Designing a minibinder for phosphoribosylglycinamide formyltransferase

Our target is phosphoribosylglycinamide formyltransferase.

Here is its sequence: MNKKVYKIAIFASGSGTNAENMIRYFKGHDFIEVAVVVSNNPDAYALKRAEKENVPAVVMDKSFRNSEERVMELMRQFDIHFIVLAGYLLLIPQWLTRQFEKRIVNIHPALLPHFGGKGMYGDHVHEAVIKSGEKKSGITIHYVNEKYDQGDIIFQAECPVLSDDTPQSLAKRIHELEYRHFPPIVEKIILE

And here is the minibinder we start from: MILKYKGFELYFDKDNKVKLFGLIYKLNDDGTFTVYEDGSKETKTVTYEQFLNVLEDYIESLKR

The two are predicted to dock like this:
Amino acid sequence: MNKKVYKIAIFASGSGTNAENMIRYFKGHDFIEVAVVVSNNPDAYALKRAEKENVPAVVMDKSFRNSEERVMELMRQFDIHFIVLAGYLLLIPQWLTRQFEKRIVNIHPALLPHFGGKGMYGDHVHEAVIKSGEKKSGITIHYVNEKYDQGDIIFQAECPVLSDDTPQSLAKRIHELEYRHFPPIVEKIILE
Amino acid sequence: MILKYKGFELYFDKDNKVKLFGLIYKLNDDGTFTVYEDGSKETKTVTYEQFLNVLEDYIESLKR
């Protein structure tokens, strides 16, 4: 029986701790490989984390990411099957969502549809959750379609919001959920 | 401090720092920026032009 190896591109704009965790999870995996980490931001630590793990790292500046020809060539060069958005904060163009229908997923550090939408990323989400008085927070893993923030939900996990939480302590608890759930969910989606 | 760029106002804190994409950009006396993330010993120095390129992406991210 011939093995097919599914190649992932991870897109990230900043720290890249989820990218690093996913690279490590799939290291030595028989059927799935993280083939490239892509960032719009040349300062993103995600790029350094990828290089440290011997995964190719690519910067897509504005002219690059707005060129269907150049982006699709990058996808072909790495034989990309699946795109994982892990802290990538720019819109995915429609021509990319059409080419990768049901093959782009994102992780959001809240229980969508709550605390989603414009400006809701990183610590801003946790600040809003704490201000709201909510007793629960969590993560949402979802498909990305032509309307980026409207894709079907794949998985959610909850955690408590404690009365003495800061945005930083809540963020740490959310990161634990992300590290635990994101790679296995991606694995399940690809291999189903 | 307030930096005005293409109609956007960017507010620096009292230590001349701003956070873009989860990274801290500290403005230096010479007009460059020191870039780092919390808990990392590694830093990078970027030019004002390089900073503006990141700022443009950040402004774009606010529109999604």
């Amino acid at each position: 029986m011939n093995k097919k190896v599914y190649k992932i591109a991870i897109f990230a704009s900043g720290s890249g701790t989820n990218a690093e965790n996913m690279i490590r999870y799939f290291k030595g995996h028989d059927f799935i490989e993280v083939a490239v980490v892509v960032s719009n931001n040349p300062d993103a630590y995600a790029l350094k984390r990828a290089e440290k793990e011997n995964v190719p790292a690519v910067v897509m500046d504005k002219s690059f990411r707005n060129s269907e020809e150049r982006v699709m060539e990058l996808m072909r060069q790495f034989d990309i099957h699946f795109i994982v958005l892990a802290g990538y904060l720019l819109l995915i163009p429609q021509w990319l969502t059409r080419q990768f229908e049901k093959r782009i997923v994102n992780i959001h550090p809240a229980l969508l549809p709550h605390f989603g939408g414009k400006g809701m990323y990183g610590d801003h989400v946790h600040e809003a959750v704490i201000k709201s008085g909510e007793k629960k927070s969590g993560i949402t893993i979802h498909y990305v379609n032509e309307k980026y923030d409207q894709g079907d939900i794949i998985f959610q996990a909850e955690c408590p919001v404690l009365s003495d939480d800061t945005p930083q302590s809540l963020a740490k608890r959310i990161h634990e959920l992300e590290y635990r759930h994101f790679p296995p969910i991606v694995e399940k989606i690809i291999l189903e | 401090m307030i930096l005005k760029y293409k109609g956007f106002e960017l507010y620096f804190d009292k230590d001349n720092k701003v956070k873009l994409f989860g990274l801290i950009y500290k403005l230096n006396d010479d007009g460059t920026f020191t870039v780092y993330e919390d808990g990392s010993k590694e830093t990078k120095t970027v030019t004002y032009e390089q900073f503006l390129n990141v700022l443009e992406d950040y402004i774009e991210s606010l529109k999604r």

Every structure and binding effect we discuss comes from computation, and none from measurement.

We begin with two swaps in the binder, E42D+L62Y. E42, in a loop, makes a backbone hydrogen bond to the target's Y45 and a salt bridge with its K48. L62, on the helix, rests against the target's Y121. The predicted effect of this change is a tighter hold.

The shorter D42 keeps the backbone bond and leans on target Y45, here without the salt bridge, while the larger Y62 reaches target K118 and G119. Either could improve the fit, and since they arrive together we can't divide the credit. We carry both forward.

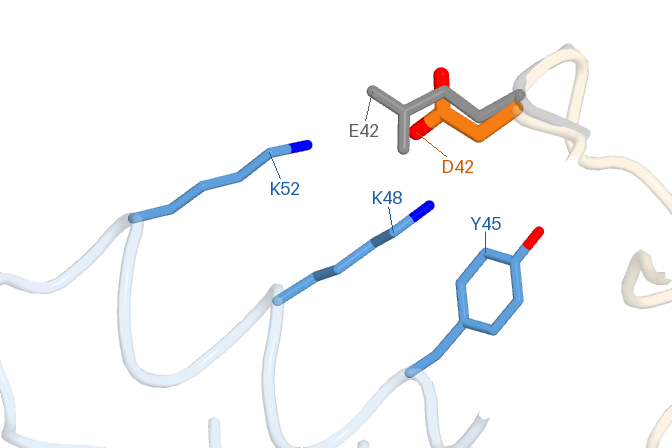
The binder's E42D swap near target Y45, K48 and K52, with the old side chain in gray, the new one in orange and the target's residues in blue. Each close-up shows one of several predicted models, with close polar atoms joined by dashes; only those that persist from model to model count as bonds in the text.

Now consider F21Y. The binder's F21 sits in a loop and lies against the target's S13 and L89. In terms of predicted binding, this is a large step backward from the best design so far.

Tyrosine keeps both contacts, touches target N41 and even hydrogen bonds to target N40, so the contacts alone don't explain the loss. Perhaps making room for the hydroxyl and stripping away its water costs more than the bond repays.

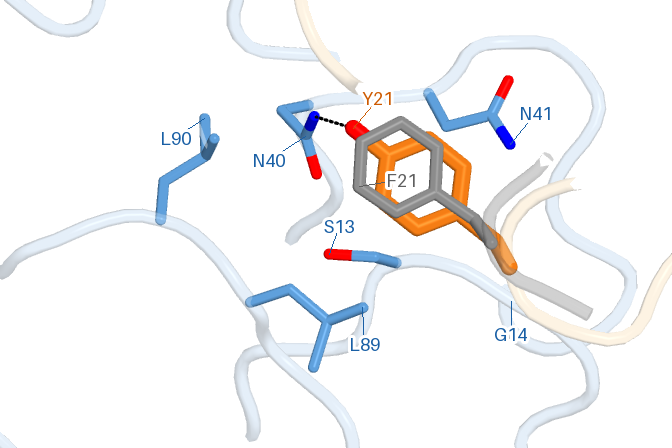
The binder's F21Y swap among target S13, N40, N41 and L89.

At the same position, F21A replaces the ring that meets target S13 and L89 with a small side chain. The prediction is that this leaves the binder holding on much less tightly.

Alanine still touches L89 but no longer reaches S13. Elsewhere, binder Y25 gains a hydrogen bond to target N41, and binder Y62 meets target Y121, without making up the difference. Taken together, the two variants suggest that this spot wants a large, purely nonpolar side chain. We keep F21.

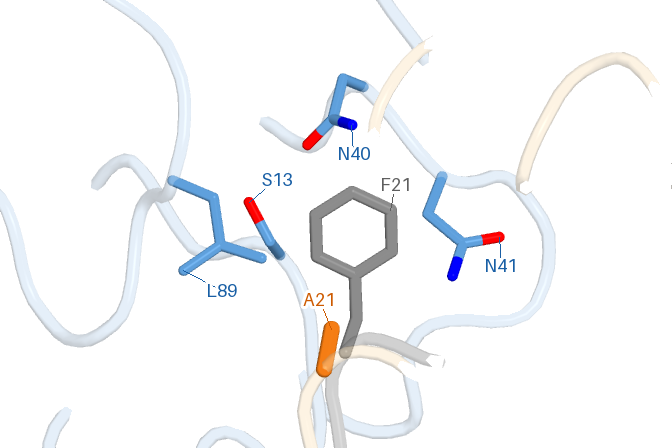
The binder's F21A swap with target S13, N40, N41 and L89.

Over on the helix we have D57S. The binder's aspartate hydrogen bonds to the target's N40 and forms a salt bridge with its R65. As a result of the swap, predicted affinity is lost.

Serine preserves the hydrogen bond, and binder V54 picks up a contact with target P42, but the salt bridge is gone. The negative charge seems to be what serine can't replace, so D57 stays.

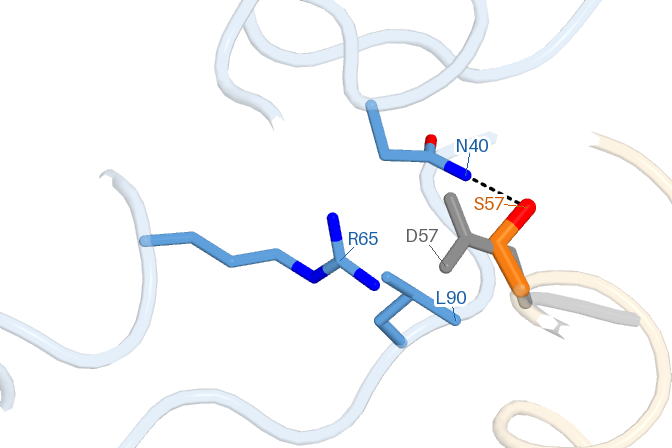
The binder's D57S swap beside target N40, R65 and L90.

Farther along the helix, K63E reverses the charge of a binder residue that has no lasting contact with the target. For binding, the swap is computed to be favorable.

The glutamate makes no lasting contact either, but nearby, binder E60 gains a salt bridge with the target's K62. One reading is that the old lysine competed for E60. Another is that a more negative helix suits this positively charged patch. K63E joins the best design so far.

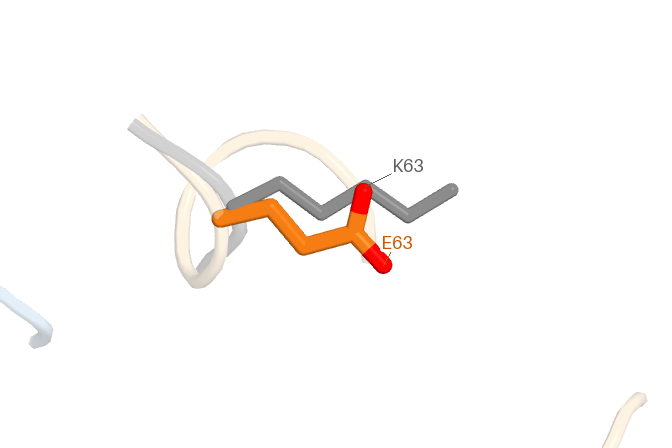
The binder's K63E swap, with no target residue close enough to be drawn.

Next comes E60H. The binder's E60 now pairs with both K62 and R65 of the target and rests on its L90. Judged against the best design so far, this variant's modelled hold is far looser.

Histidine keeps up none of those contacts, though binder L23 gains one with target G14. A shorter, mostly neutral ring is presumably a poor substitute for a carboxylate between two positive groups. We stay with glutamate.

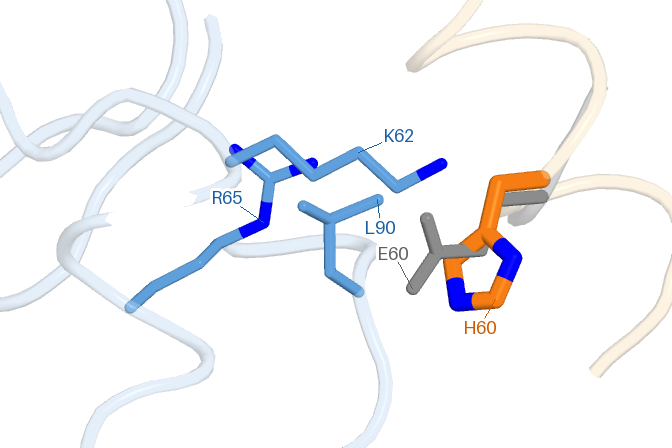
The binder's E60H swap with target K62, R65 and L90.

Let's turn to the strands and Y36H, where the binder's tyrosine only grazes the target's Y45. The expected effect on the binder's grip is to loosen it.

Histidine grazes Y45 too, and the differences lie elsewhere. Binder E37 loses its hydrogen bond to target S15, and binder E60 loses its salt bridge with target K62. The larger, more hydrophobic ring may help support the binder's own structure, and we leave it in place.

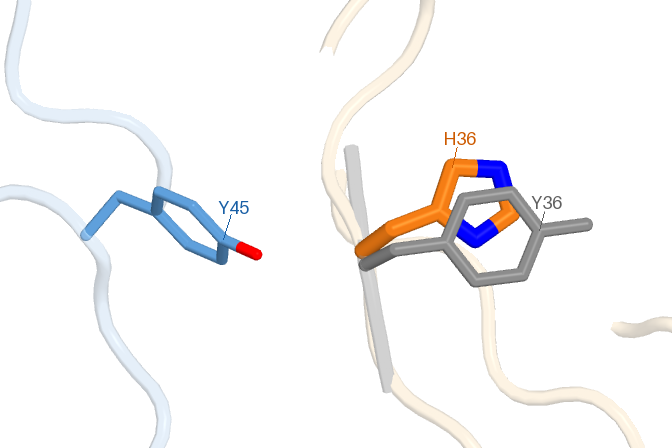
The binder's Y36H swap near target Y45.

One residue earlier on that strand is V35H. The binder's valine makes only glancing contact with target D43 and Y45. For binding, the prediction is a big step back from the best design so far.

Histidine presses against D43 and hydrogen bonds to its backbone. But binder L23 and Y25 both stop packing against D43, and binder K44 loses its hydrogen bond to the backbone of target P42. The bulkier residue appears to make its contacts by displacing its neighbors, so we keep valine.

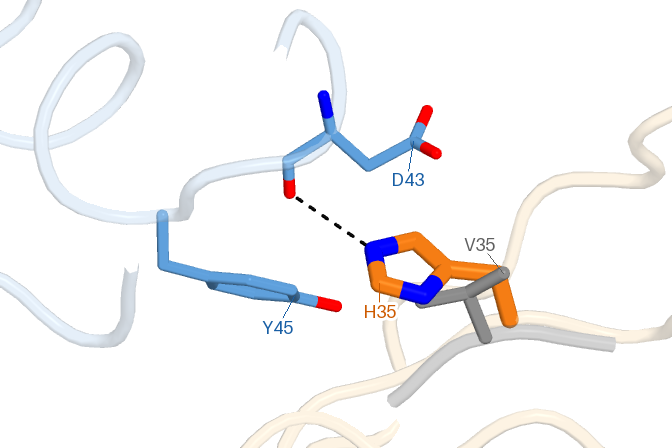
The binder's V35H swap beside target D43 and Y45.

What about Y25Q? This binder tyrosine, on the preceding strand, both hydrogen bonds to the target's D43 and lies against it. The swap is expected to leave the binder attached less tightly.

Glutamine finds no stable partner on the target. Binder V35 settles against D43, and binder S40 touches and hydrogen bonds to target Y45, which may soften the loss. Glutamine probably lacks the reach and rigidity to do tyrosine's job, and Y25 remains.

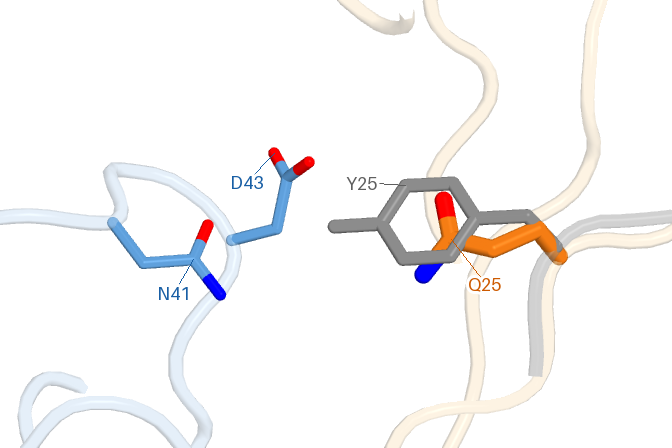
The binder's Y25Q swap with target N41 and D43.

On the same strand, L23I changes the shape of a binder side chain that sits against target D43 and Y45. As a result, computed affinity is gained.

Isoleucine keeps Y45 and trades D43 for the target's G14 and A44. Around it, binder V35 and K44 now pack against D43, and V35 makes a backbone hydrogen bond to Y45, although a salt bridge that binder D42 has by now formed with target K48 drops out. Branching closer to the backbone likely lets the strands seat more snugly. We carry L23I forward.

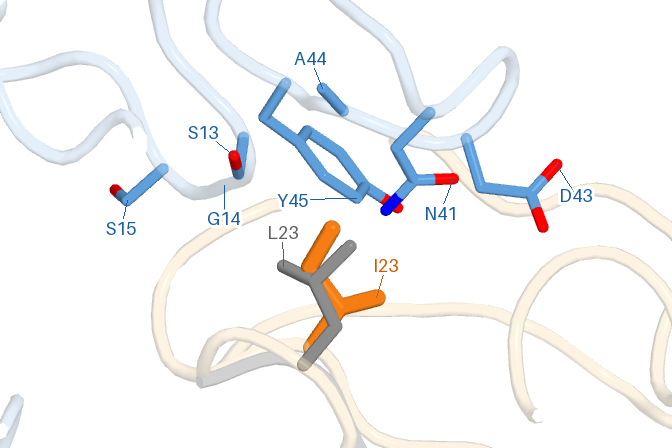
The binder's L23I swap among target G14, D43, A44 and Y45.

With Y36F, we remove the hydroxyl from the binder tyrosine that brushes target Y45. The swap has essentially no predicted effect on binding.

Phenylalanine brushes Y45 in the same way. Alongside the histidine result, this suggests that the six-membered ring matters here and the hydroxyl is dispensable. The best design so far keeps Y36.

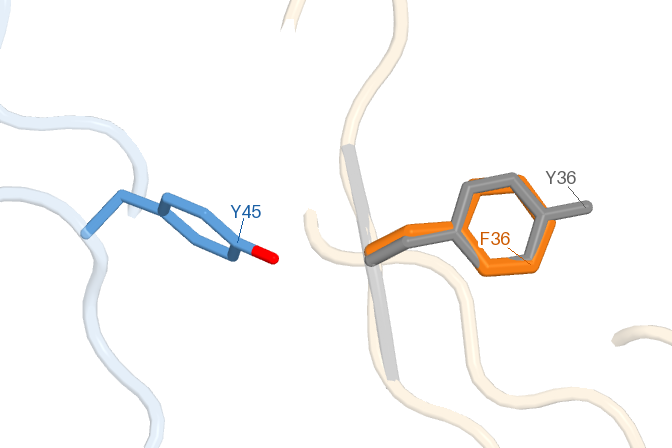
The binder's Y36F swap near target Y45.

Back on the helix, V54M replaces a binder valine that rests on the target's N41. Compared with the best design so far, this variant's predicted hold is much looser.

Methionine still touches N41, but binder V35 loses its backbone bond to target Y45, and binder D42 loses its packing against target K48. The longer side chain may nudge the binder out of position, with effects felt across the interface. We retain V54.

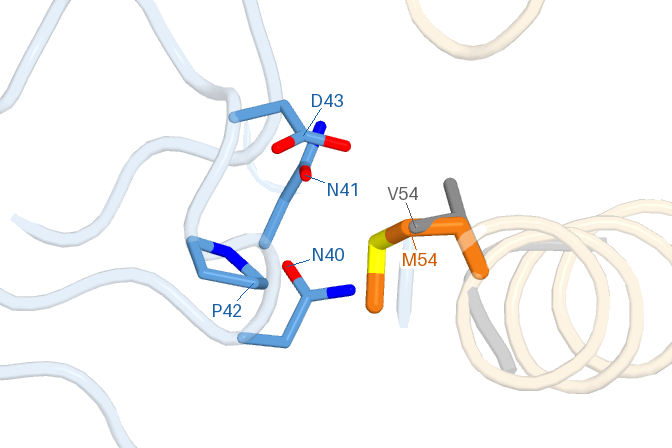
The binder's V54M swap with target N40, N41, P42 and D43.

Now take a pair, Y25D+Y36P. Binder Y25 has its hydrogen bond and packing with target D43, while binder Y36 just skims target Y45. The computed effect of this change is a far looser hold.

The variant can't be placed on the target with confidence, so we have no new contacts to read. Aspartate could repel D43, and proline could disrupt the strand, but we can't separate those possibilities. Neither swap is kept.

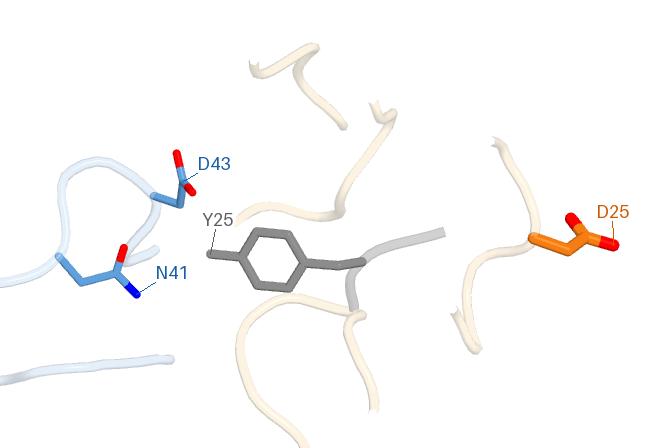
The binder's Y25D swap near target N41 and D43, with the variant laid onto the earlier design's pose.

D57G removes a side chain from the binder's helix, one that now hydrogen bonds to target N40, pairs with target R65 and touches target L90. In terms of modelled binding, it is a step backward from the best design so far.

Glycine is left with only faint contact to R65 and L90. Binder V54 gains target P42, while binder V35 loses its backbone bond to target Y45. Glycine can destabilize a helix, but the missing charge is the simplest explanation that also covers serine. Again we keep D57.

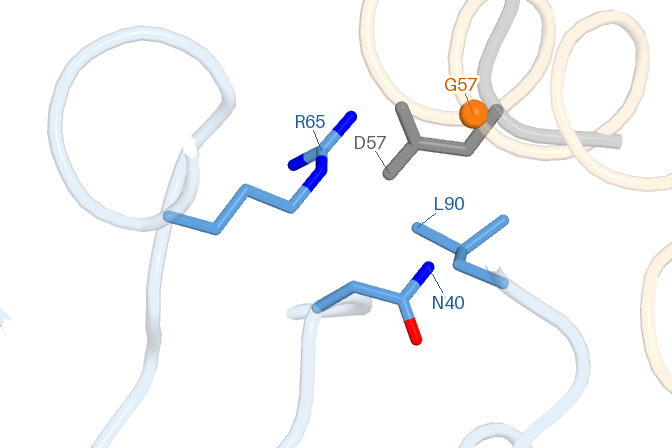
The binder's D57G swap beside target N40, R65 and L90.

Then there is Y25F, at the binder tyrosine that lies on target D43 and hydrogen bonds to it. This is predicted to leave the binder bound much less tightly.

The ring still meets D43, but the hydrogen bond is gone, as is binder V35's backbone bond to target Y45. Binder D42 gains packing against Y45. Covering a carboxylate without offering it a partner is probably costly, which might explain why the predicted loss exceeds glutamine's, although those variants start from different designs. Tyrosine stays.

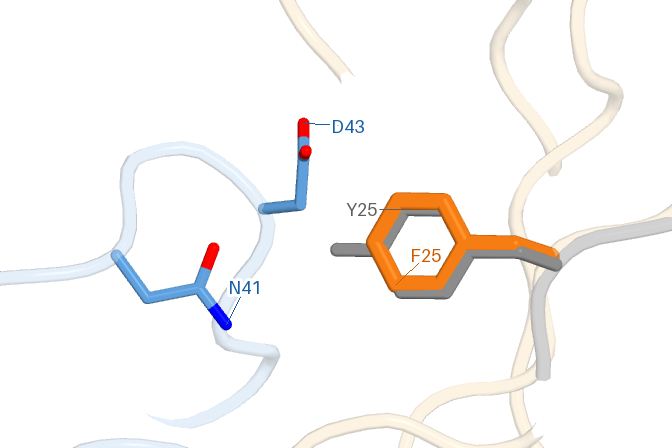
The binder's Y25F swap with target N41 and D43.

In a binder loop, S40W puts a large ring where serine only lightly touches target Y45. As a result, predicted affinity is neither appreciably gained nor lost.

Tryptophan spreads over the target's Y45, K48 and R49, and binder E37 packs against target S15. Meanwhile, binder V35 loses its backbone bond to Y45, binder D42 its packing with K48, and binder R64 its packing with target Y148. The gains and losses plausibly cancel, and we keep serine.

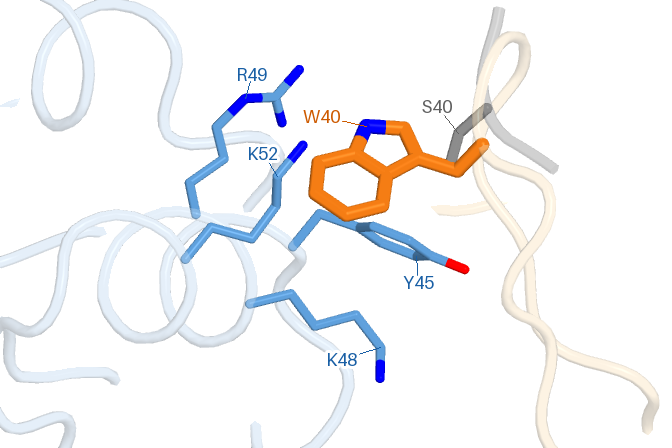
The binder's S40W swap beside target Y45, K48, R49 and K52.

The best design overall, then, carries L23I+E42D+L62Y+K63E. It is predicted to bind far better than the starting design, and its interface is modelled with confidence.

Here is its sequence: MILKYKGFELYFDKDNKVKLFGIIYKLNDDGTFTVYEDGSKDTKTVTYEQFLNVLEDYIESYER

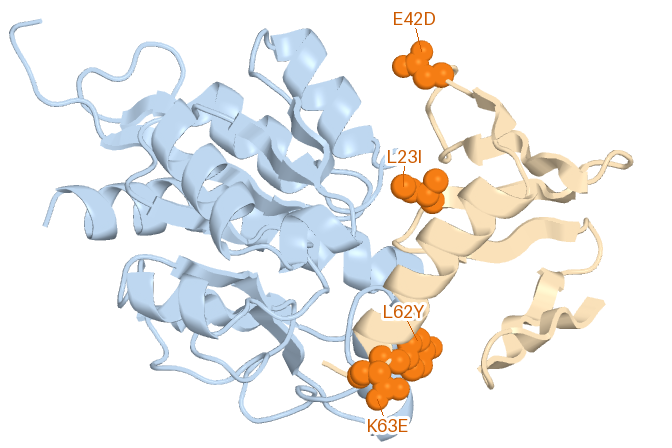
The whole final complex, with the target in pale blue, the binder in pale orange and the side chains that differ from the start as orange spheres.

So what does this target want from a binder? The predictions favor nonpolar side chains of just the right shape: phenylalanine at binder position 21 against target S13 and L89, isoleucine at 23 against target G14, A44 and Y45, and compact valines at 35 and 54. They favor tyrosine at 25, offering target D43 both a ring and a hydroxyl, and either tyrosine or phenylalanine at 36.

Along the helix they favor negative charge, with binder D57 and E60 facing target R65, and E63 apparently helping indirectly. Binder D42 and Y62 are favored as a pair, with Y62 ending up against target Y121. The salt bridges from binder E37 to target R49 and from binder K44 to target D43 also belong to the modelled interface, though no swap tests them.

What the predictions tell us to avoid is shrinking the binder's F21 or giving it a hydroxyl, removing the hydroxyl of Y25, adding bulk at 35 or 54, putting histidine at 36, and giving up the acids at 57 and 60. And they favor judging any new contact by what happens to the contacts around it.